A binder for this site on HicA, the toxin of an actinomycete toxin-antitoxin system, has to satisfy a surface of mixed charge. Glutamates lie among lysine and arginine side chains, with exposed backbone and a few nonpolar patches between them. Covering such groups strips away their water, a cost that has to be repaid with well-placed partners.

The target sequence is: MPPRHPNKEIREVLKEAEEQGWRVEPPKGRYWSIWCPCEDRHKSTIKISPSNPNYVRELRKKLNRETCWKEVS

The starting binder, a nanobody, is: QVQLQESGGGLVQAGGSLRLSCKASGIILSTYATTWYRQAPGKERELVALIGLSGTARTVDSVKGRFTISRDNVQNTVYLEMNNLKPEDTAVYYCNAANYYDRANYWGQGTQVTVSS

The predicted pose of the binder on its target:
Amino acid sequence: MPPRHPNKEIREVLKEAEEQGWRVEPPKGRYWSIWCPCEDRHKSTIKISPSNPNYVRELRKKLNRETCWKEVS
Amino acid sequence: QVQLQESGGGLVQAGGSLRLSCKASGIILSTYATTWYRQAPGKERELVALIGLSGTARTVDSVKGRFTISRDNVQNTVYLEMNNLKPEDTAVYYCNAANYYDRANYWGQGTQVTVSS
């Protein structure tokens, strides 16, 4: 099984954010910024090129735990 | 004034079908991500299905193959088609519409679905 490409996993998260109504800002420096539509206006930052192979899995757990992120498989 | 109104709930026997509707006024649903949630008594509200801004439909694993979310832009309505219903699907079903750019996160009042064995 080939390893997943980190940029592809990041693009999937960004696409999911757009689909569920988040604001996705163009990157400044080495981070994307996304903003939730909920009243709390949660902001999350996403590394453009993470070195940790578990980065996206941990990112999704954090989004789901700390924001109004809608995790749908 | 924005309103989301769910309808189409009721009592149905296991194996049966219902179609829920979420009709919106004051907004155009095709510019929102629309989500169905459900909440059974004593349980946390849980995500069921989402139709995204591009119209891509997704459902959670527990209802995959049985529930379908769709949108009718002419009627400004999002549907949840529920087939092969089970007693564990019993809950109040809520629709939610969200879009950051309209500063919007709207909820309906809910519609009861009761599935008897």

Residues are numbered sequentially along each chain, not by an antibody scheme. All structures and changes in binding described here are predictions, and none is a measurement.

In the starting model, the binder's CDR2 meets the target helix bearing E16, E19 and Q20, while CDR3 lies across target residues G21 to R23 and W35 to R41. The target's K70 reaches in among binder residues T35, Y37, L47, L50 and N96. Each candidate is made from, and compared with, the best design so far, called the incumbent.

The first candidate, G52P in CDR2, ranks worse. The binder's glycine only grazes the target's E19, and with proline the complex can no longer be modelled reliably. Proline restricts the backbone and may distort the loop, though there are no dependable contacts to confirm this.

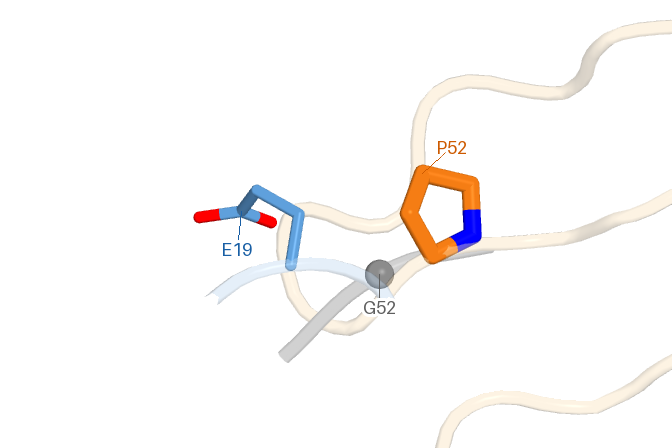
G52P beside target E19, with the old side chain in gray, the new one in orange and target residues in blue. In every panel, a dashed line is a polar contact in that particular model; the text goes by what most predictions agree on, which may be fewer bonds.

With G52S, predicted binding is reduced. Serine rests against the target's E19, but the backbones of binder residues L53 and S54 lose hydrogen bonds to that glutamate. The new contact seems to come at the expense of its neighbours.

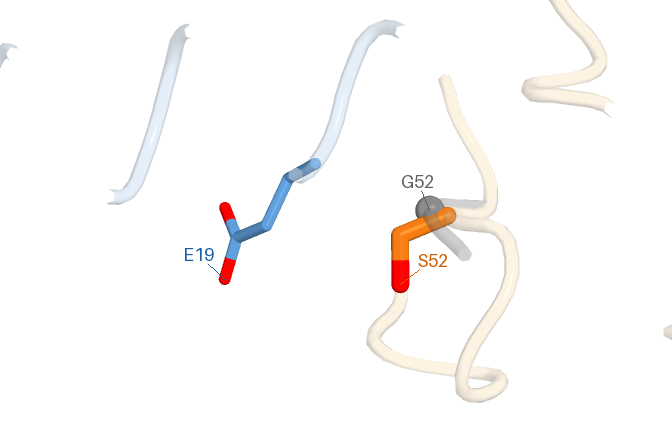
G52S and the target's E19.

Y100T, in CDR3, ranks far worse. The binder's tyrosine lies against target W22, R23, W35 and P37, and its backbone hydrogen-bonds to that of target G21. Threonine offers nothing like the broad face of the ring, and this candidate yields no trustworthy pose.

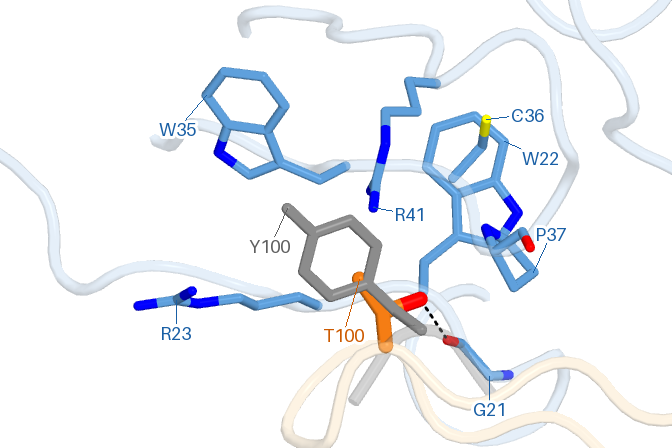
Y100T with target residues G21, W22, R23, W35 and P37.

The double swap A33Y/L50F is predicted to diminish binding greatly. The binder's A33, in CDR1, and L50, in CDR2, both touch target Q20, and L50 also meets target K70. With rings at both positions, the model finds no convincing arrangement. Crowding is plausible, but neither swap can be blamed alone.

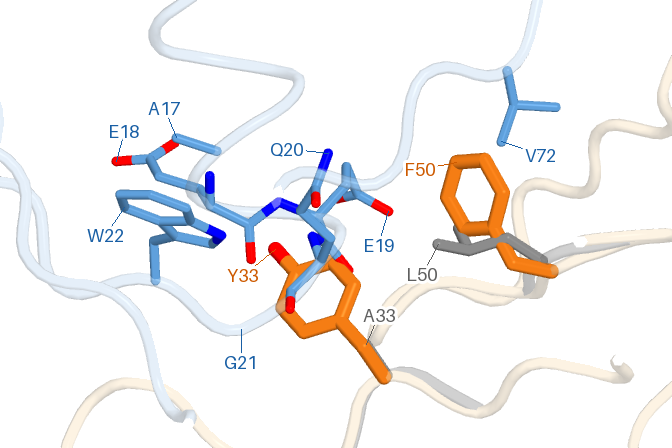
A33Y/L50F laid onto the earlier design's pose, near target E19, Q20, W22 and V72.

R103K, in CDR3, leaves predicted binding essentially unchanged. The binder's arginine leans on the target's R41 despite their like charges. Lysine gives up that packing and keeps the positive charge nearby, so the packing appears to be worth little. The starting design remains the incumbent.

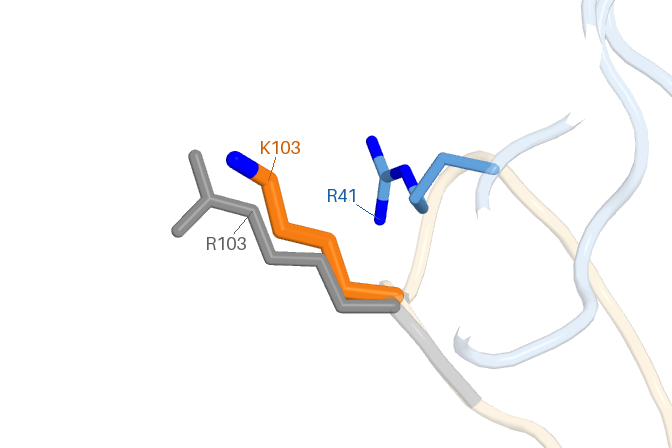
R103K next to the target's R41.

With L53I/Y101S, the modelled interaction gets stronger. Isoleucine in CDR2 preserves leucine's backbone hydrogen bonds to target E19, while serine in CDR3 drops the tyrosine's contact with target R23 and finds no lasting replacement. These contacts do not explain the gain, which cannot be assigned to either swap. Both pass into the new incumbent.

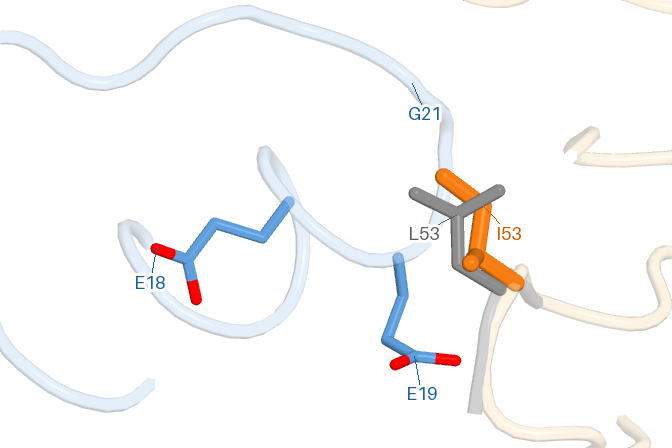
L53I beside target E18, E19 and G21.

I53N/R103Q comes out far behind in the prediction. Asparagine only skims target E18 and E19, and both it and the binder's S54 lose the hydrogen bonds that held E19. Glutamine removes the like charge near target R41, but also a backbone hydrogen bond and packing that R103 makes there in this incumbent. New contacts, including a salt bridge from binder R58 to target E19, evidently do not compensate.

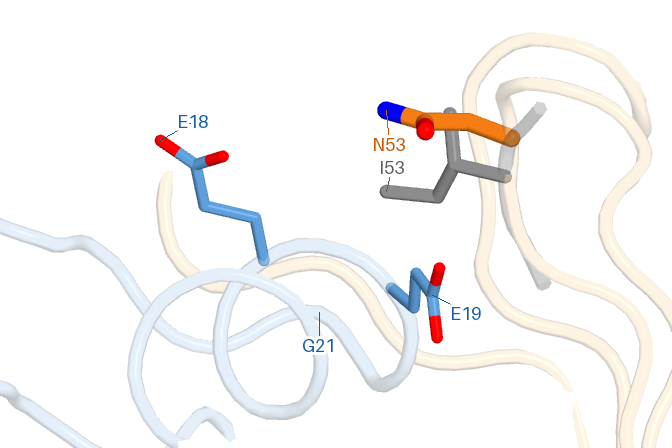
I53N with target E18, E19 and G21.

I53P/S54D ranks about level with the incumbent and is not kept. Proline, which has no backbone NH to donate, trades hydrogen bonds with target E19 for simple packing, and aspartate makes no persistent contact. The binder's L50 and T56 also close against E19. Packing may therefore be able to stand in for the hydrogen bonds in this loop.

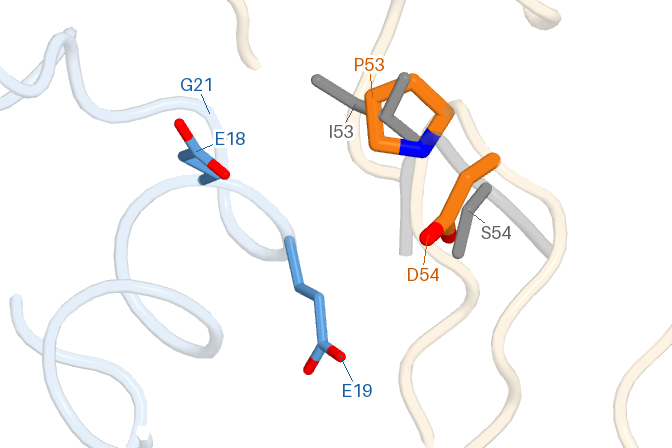
I53P/S54D near target E18, E19 and G21.

N99Q, in CDR3, is predicted to diminish binding. Both amides only brush target G21 and P37, so the extra methylene buys no direct contact. Elsewhere, binder N105 leaves target C38 and binder T59 gains a backbone hydrogen bond to target S73. A small repositioning is possible, but the cause of the loss is unclear.

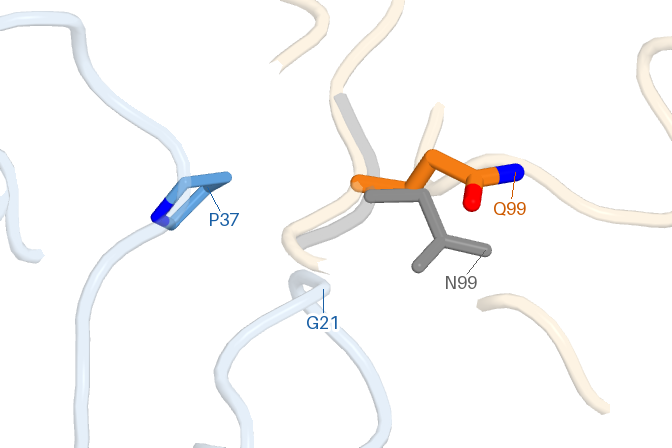
N99Q with target G21 and P37.

For N105I, further along CDR3, the modelled interaction gets weaker. Isoleucine touches target C38 just as asparagine does, while binder L50 slips off target Q20. A more hydrophobic side chain gains no new partner here, which suggests that the position is better served by a polar group.

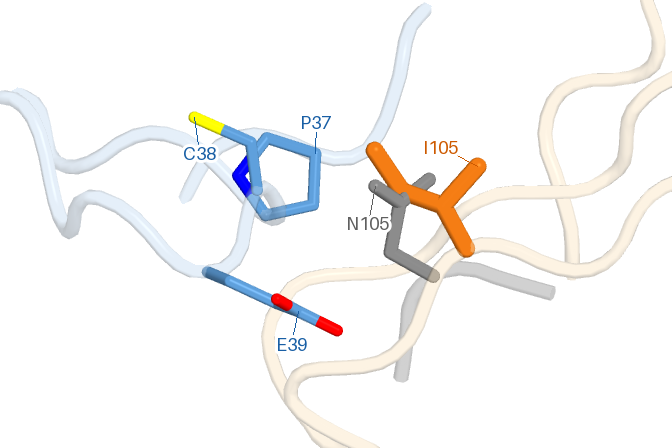
N105I beside target P37, C38 and E39.

G52E makes no appreciable difference to predicted binding and is set aside. Unlike glycine, the glutamate presses against target E19, bringing like charges together. Binder L50 also loses target Q20, and binder N96 loses its hydrogen bond to target K70. The contacts do not show why this is tolerated when serine, on the starting design, is not.

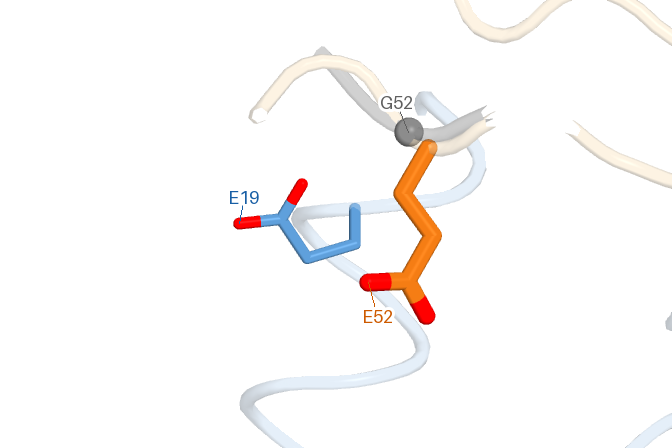
G52E next to the target's E19.

With Y100I, predicted binding is sharply reduced. The tyrosine's contacts with target G21, W22, R23, W35 and P37 give way to a complex that cannot be placed with confidence. Hydrophobicity alone seems insufficient, perhaps because a branched aliphatic chain cannot reproduce a flat ring.

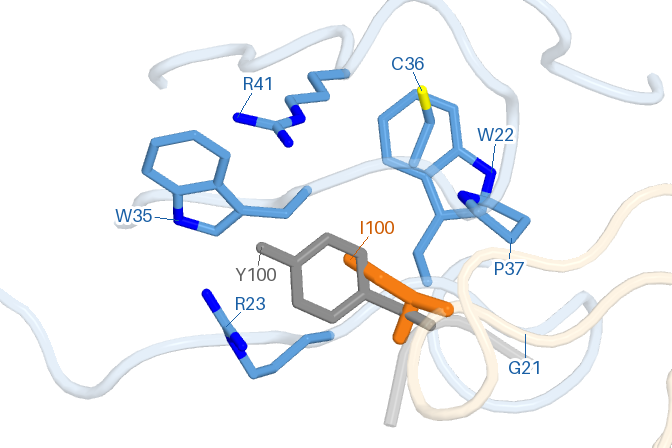
Y100I with target G21, W22, R23, W35 and P37.

G52H ranks much worse. Where glycine sits lightly beside target E19, histidine introduces a rigid ring, and no reliable pose emerges. Since glutamate is tolerated and the smaller serine is not, size alone cannot account for this position. Glycine's backbone freedom may help, and none of these replacements improves on it.

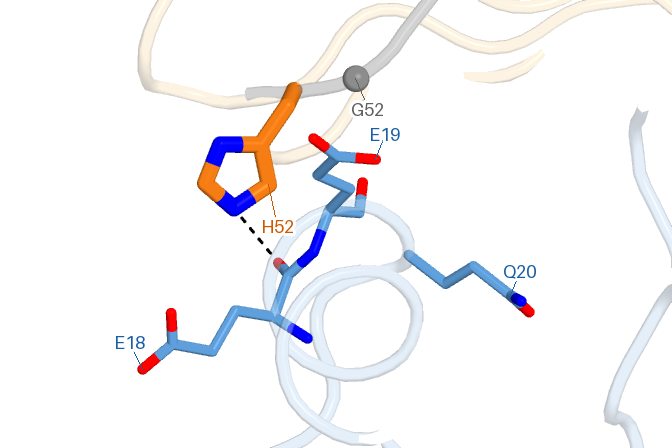
G52H near target E18, E19 and Q20.

Y100K/R103Y falls far behind in the prediction. Lysine keeps the backbone bond to target G21, lies along the same patch as tyrosine and also reaches target C36, though it brings a positive charge toward target R23. The new tyrosine at 103 has no stable hold on target R41, and the binder's N96 and N105 lose target K70 and C38, respectively. Either swap, or both, could be responsible.

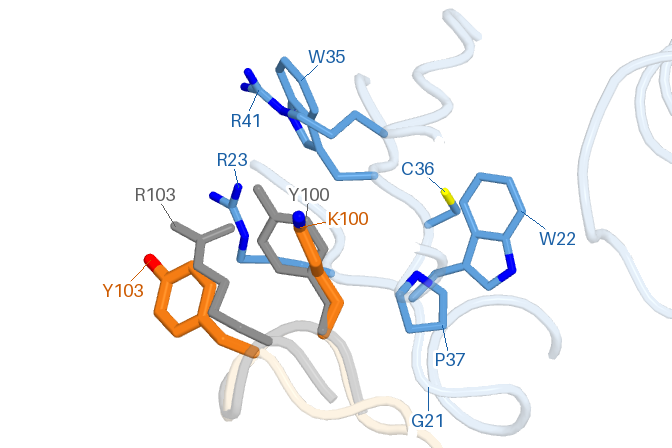
Y100K/R103Y with target G21, R23, W35, P37 and R41.

Y100T, now made on the L53I/Y101S incumbent, again greatly reduces predicted binding. This time a pose is obtained. Threonine retains the tyrosine's partners and adds hydrogen bonds to the backbone of target G21, W35 and C36, while binder N105 loses target C38. More contacts need not mean a better interface: the small side chain probably cannot match the ring's coverage.

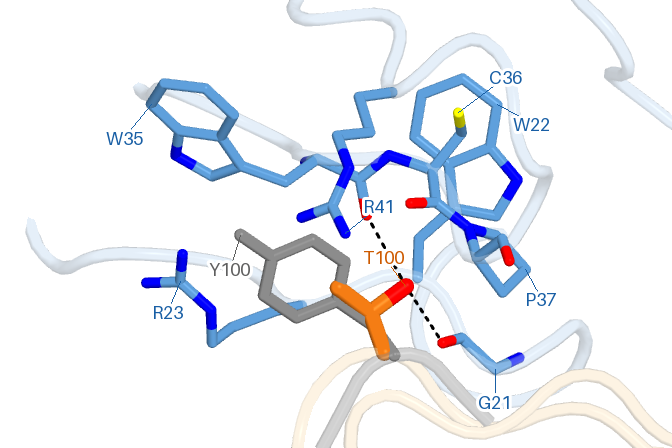
Y100T among target G21, W22, R23, W35, C36 and P37.

The pair I53H/S54H makes the modelled interaction weaker. Both binder positions surrender their hydrogen bonds to target E19. H53 instead bonds to the backbone of target E18, H54 finds no regular partner, and binder T56 moves against E19. The exchange appears to be a poor substitute for the original grip on the helix.

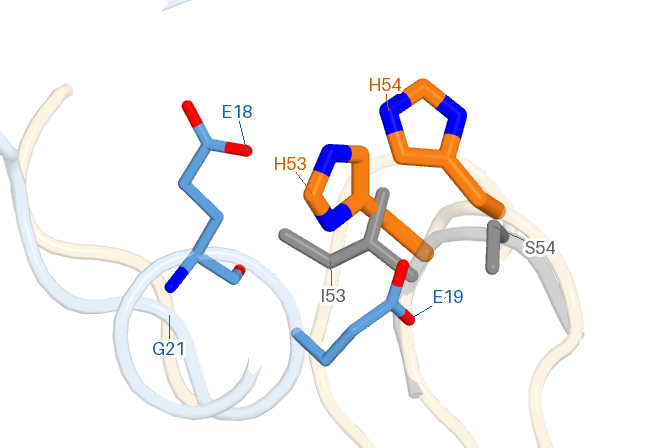
I53H/S54H beside target E18, E19 and G21.

A104R, in CDR3, is predicted to boost binding. Alanine lies at the fringe of target P37 and R41, whereas arginine just reaches target E39. Binder Y100 gains a backbone hydrogen bond to target R41, and binder N105 exchanges its contact with target C38 for a hydrogen bond to the backbone of P37, although binder L50 leaves target Q20. No salt bridge forms, so the benefit may come from a resettled loop and longer-range attraction to E39. The swap joins the incumbent.

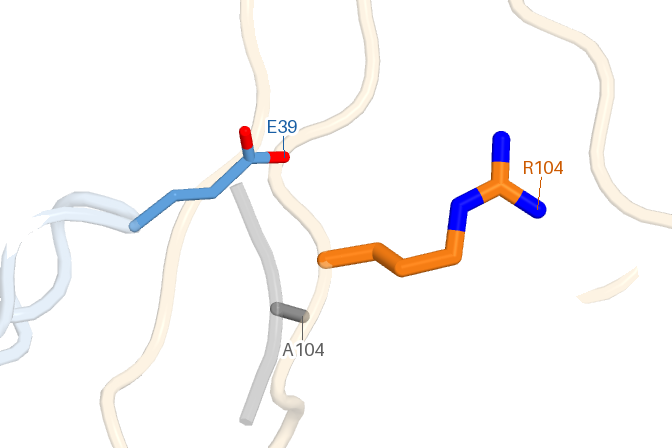
A104R and the target's E39.

With N105E, predicted binding is improved. Asparagine's hydrogen bond to the backbone of target P37 is replaced by a contact with target C38 and a salt bridge to target K70. The binder's R104 now pairs backbone to backbone with P37 and settles against target E39, and binder R58 regains its salt bridge to target E16. Binder Y100 lets go of target P37 and R41. Giving the enclosed lysine a countercharge, which isoleucine cannot do, is the likely benefit, and E105 is carried forward.

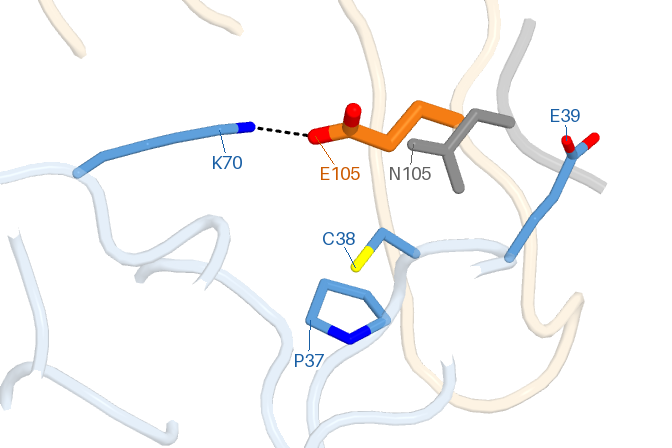
N105E with target P37, C38, E39 and K70.

I53H, made alone on this incumbent, ranks far worse. Histidine makes only glancing contact with target E18 and E19, and binder positions 53 and 54 both lose their hydrogen bonds to E19. Binder R58 also switches from target E16 to E12. With only one residue changed, the loss can be traced to position 53, where a polar ring seems to unseat CDR2.

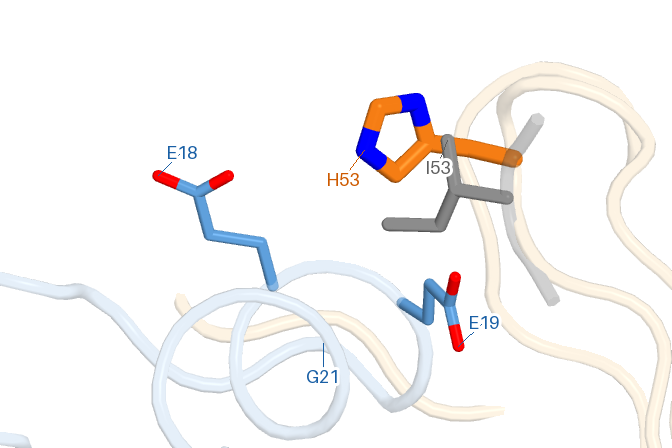
I53H near target E18, E19 and G21.

The best design overall carries L53I/Y101S/A104R/N105E. It ranks far better than the start, and its interface is predicted with confidence.

Its sequence is: QVQLQESGGGLVQAGGSLRLSCKASGIILSTYATTWYRQAPGKERELVALIGISGTARTVDSVKGRFTISRDNVQNTVYLEMNNLKPEDTAVYYCNAANYSDRREYWGQGTQVTVSS

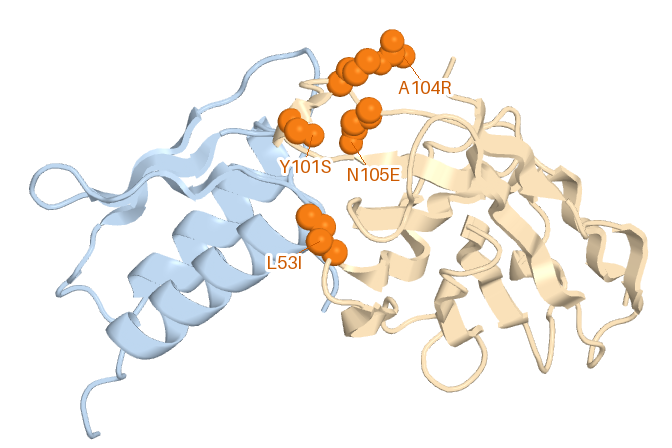
The whole final complex, with the target in pale blue, the binder in pale orange and side chains that differ from the start as orange spheres.

The predictions favor a binder that surrounds the target's K70 with complementary groups: hydrogen bonds from T35 and N96, nonpolar packing from L47 and L50, and a carboxylate at 105. In CDR3 they favor tyrosine at 100, lying against target R23 and W35 with its backbone bonded to G21, and arginine at 104 beside target E39. Binder position 101 can do without a ring, and lysine serves about as well as arginine at 103.

Along the target helix, the favored arrangement has glycine at binder position 52, a nonpolar residue such as isoleucine at 53, and serine at 54, with the latter two hydrogen-bonding to E19. The binder's R58 supplies a countercharge for target E16.

The models argue against replacing the ring at 100, putting histidine or, less certainly, asparagine at 53, and introducing proline, serine or histidine at 52. They also disfavor paired aromatics at 33 and 50, glutamine at 99 and isoleucine at 105.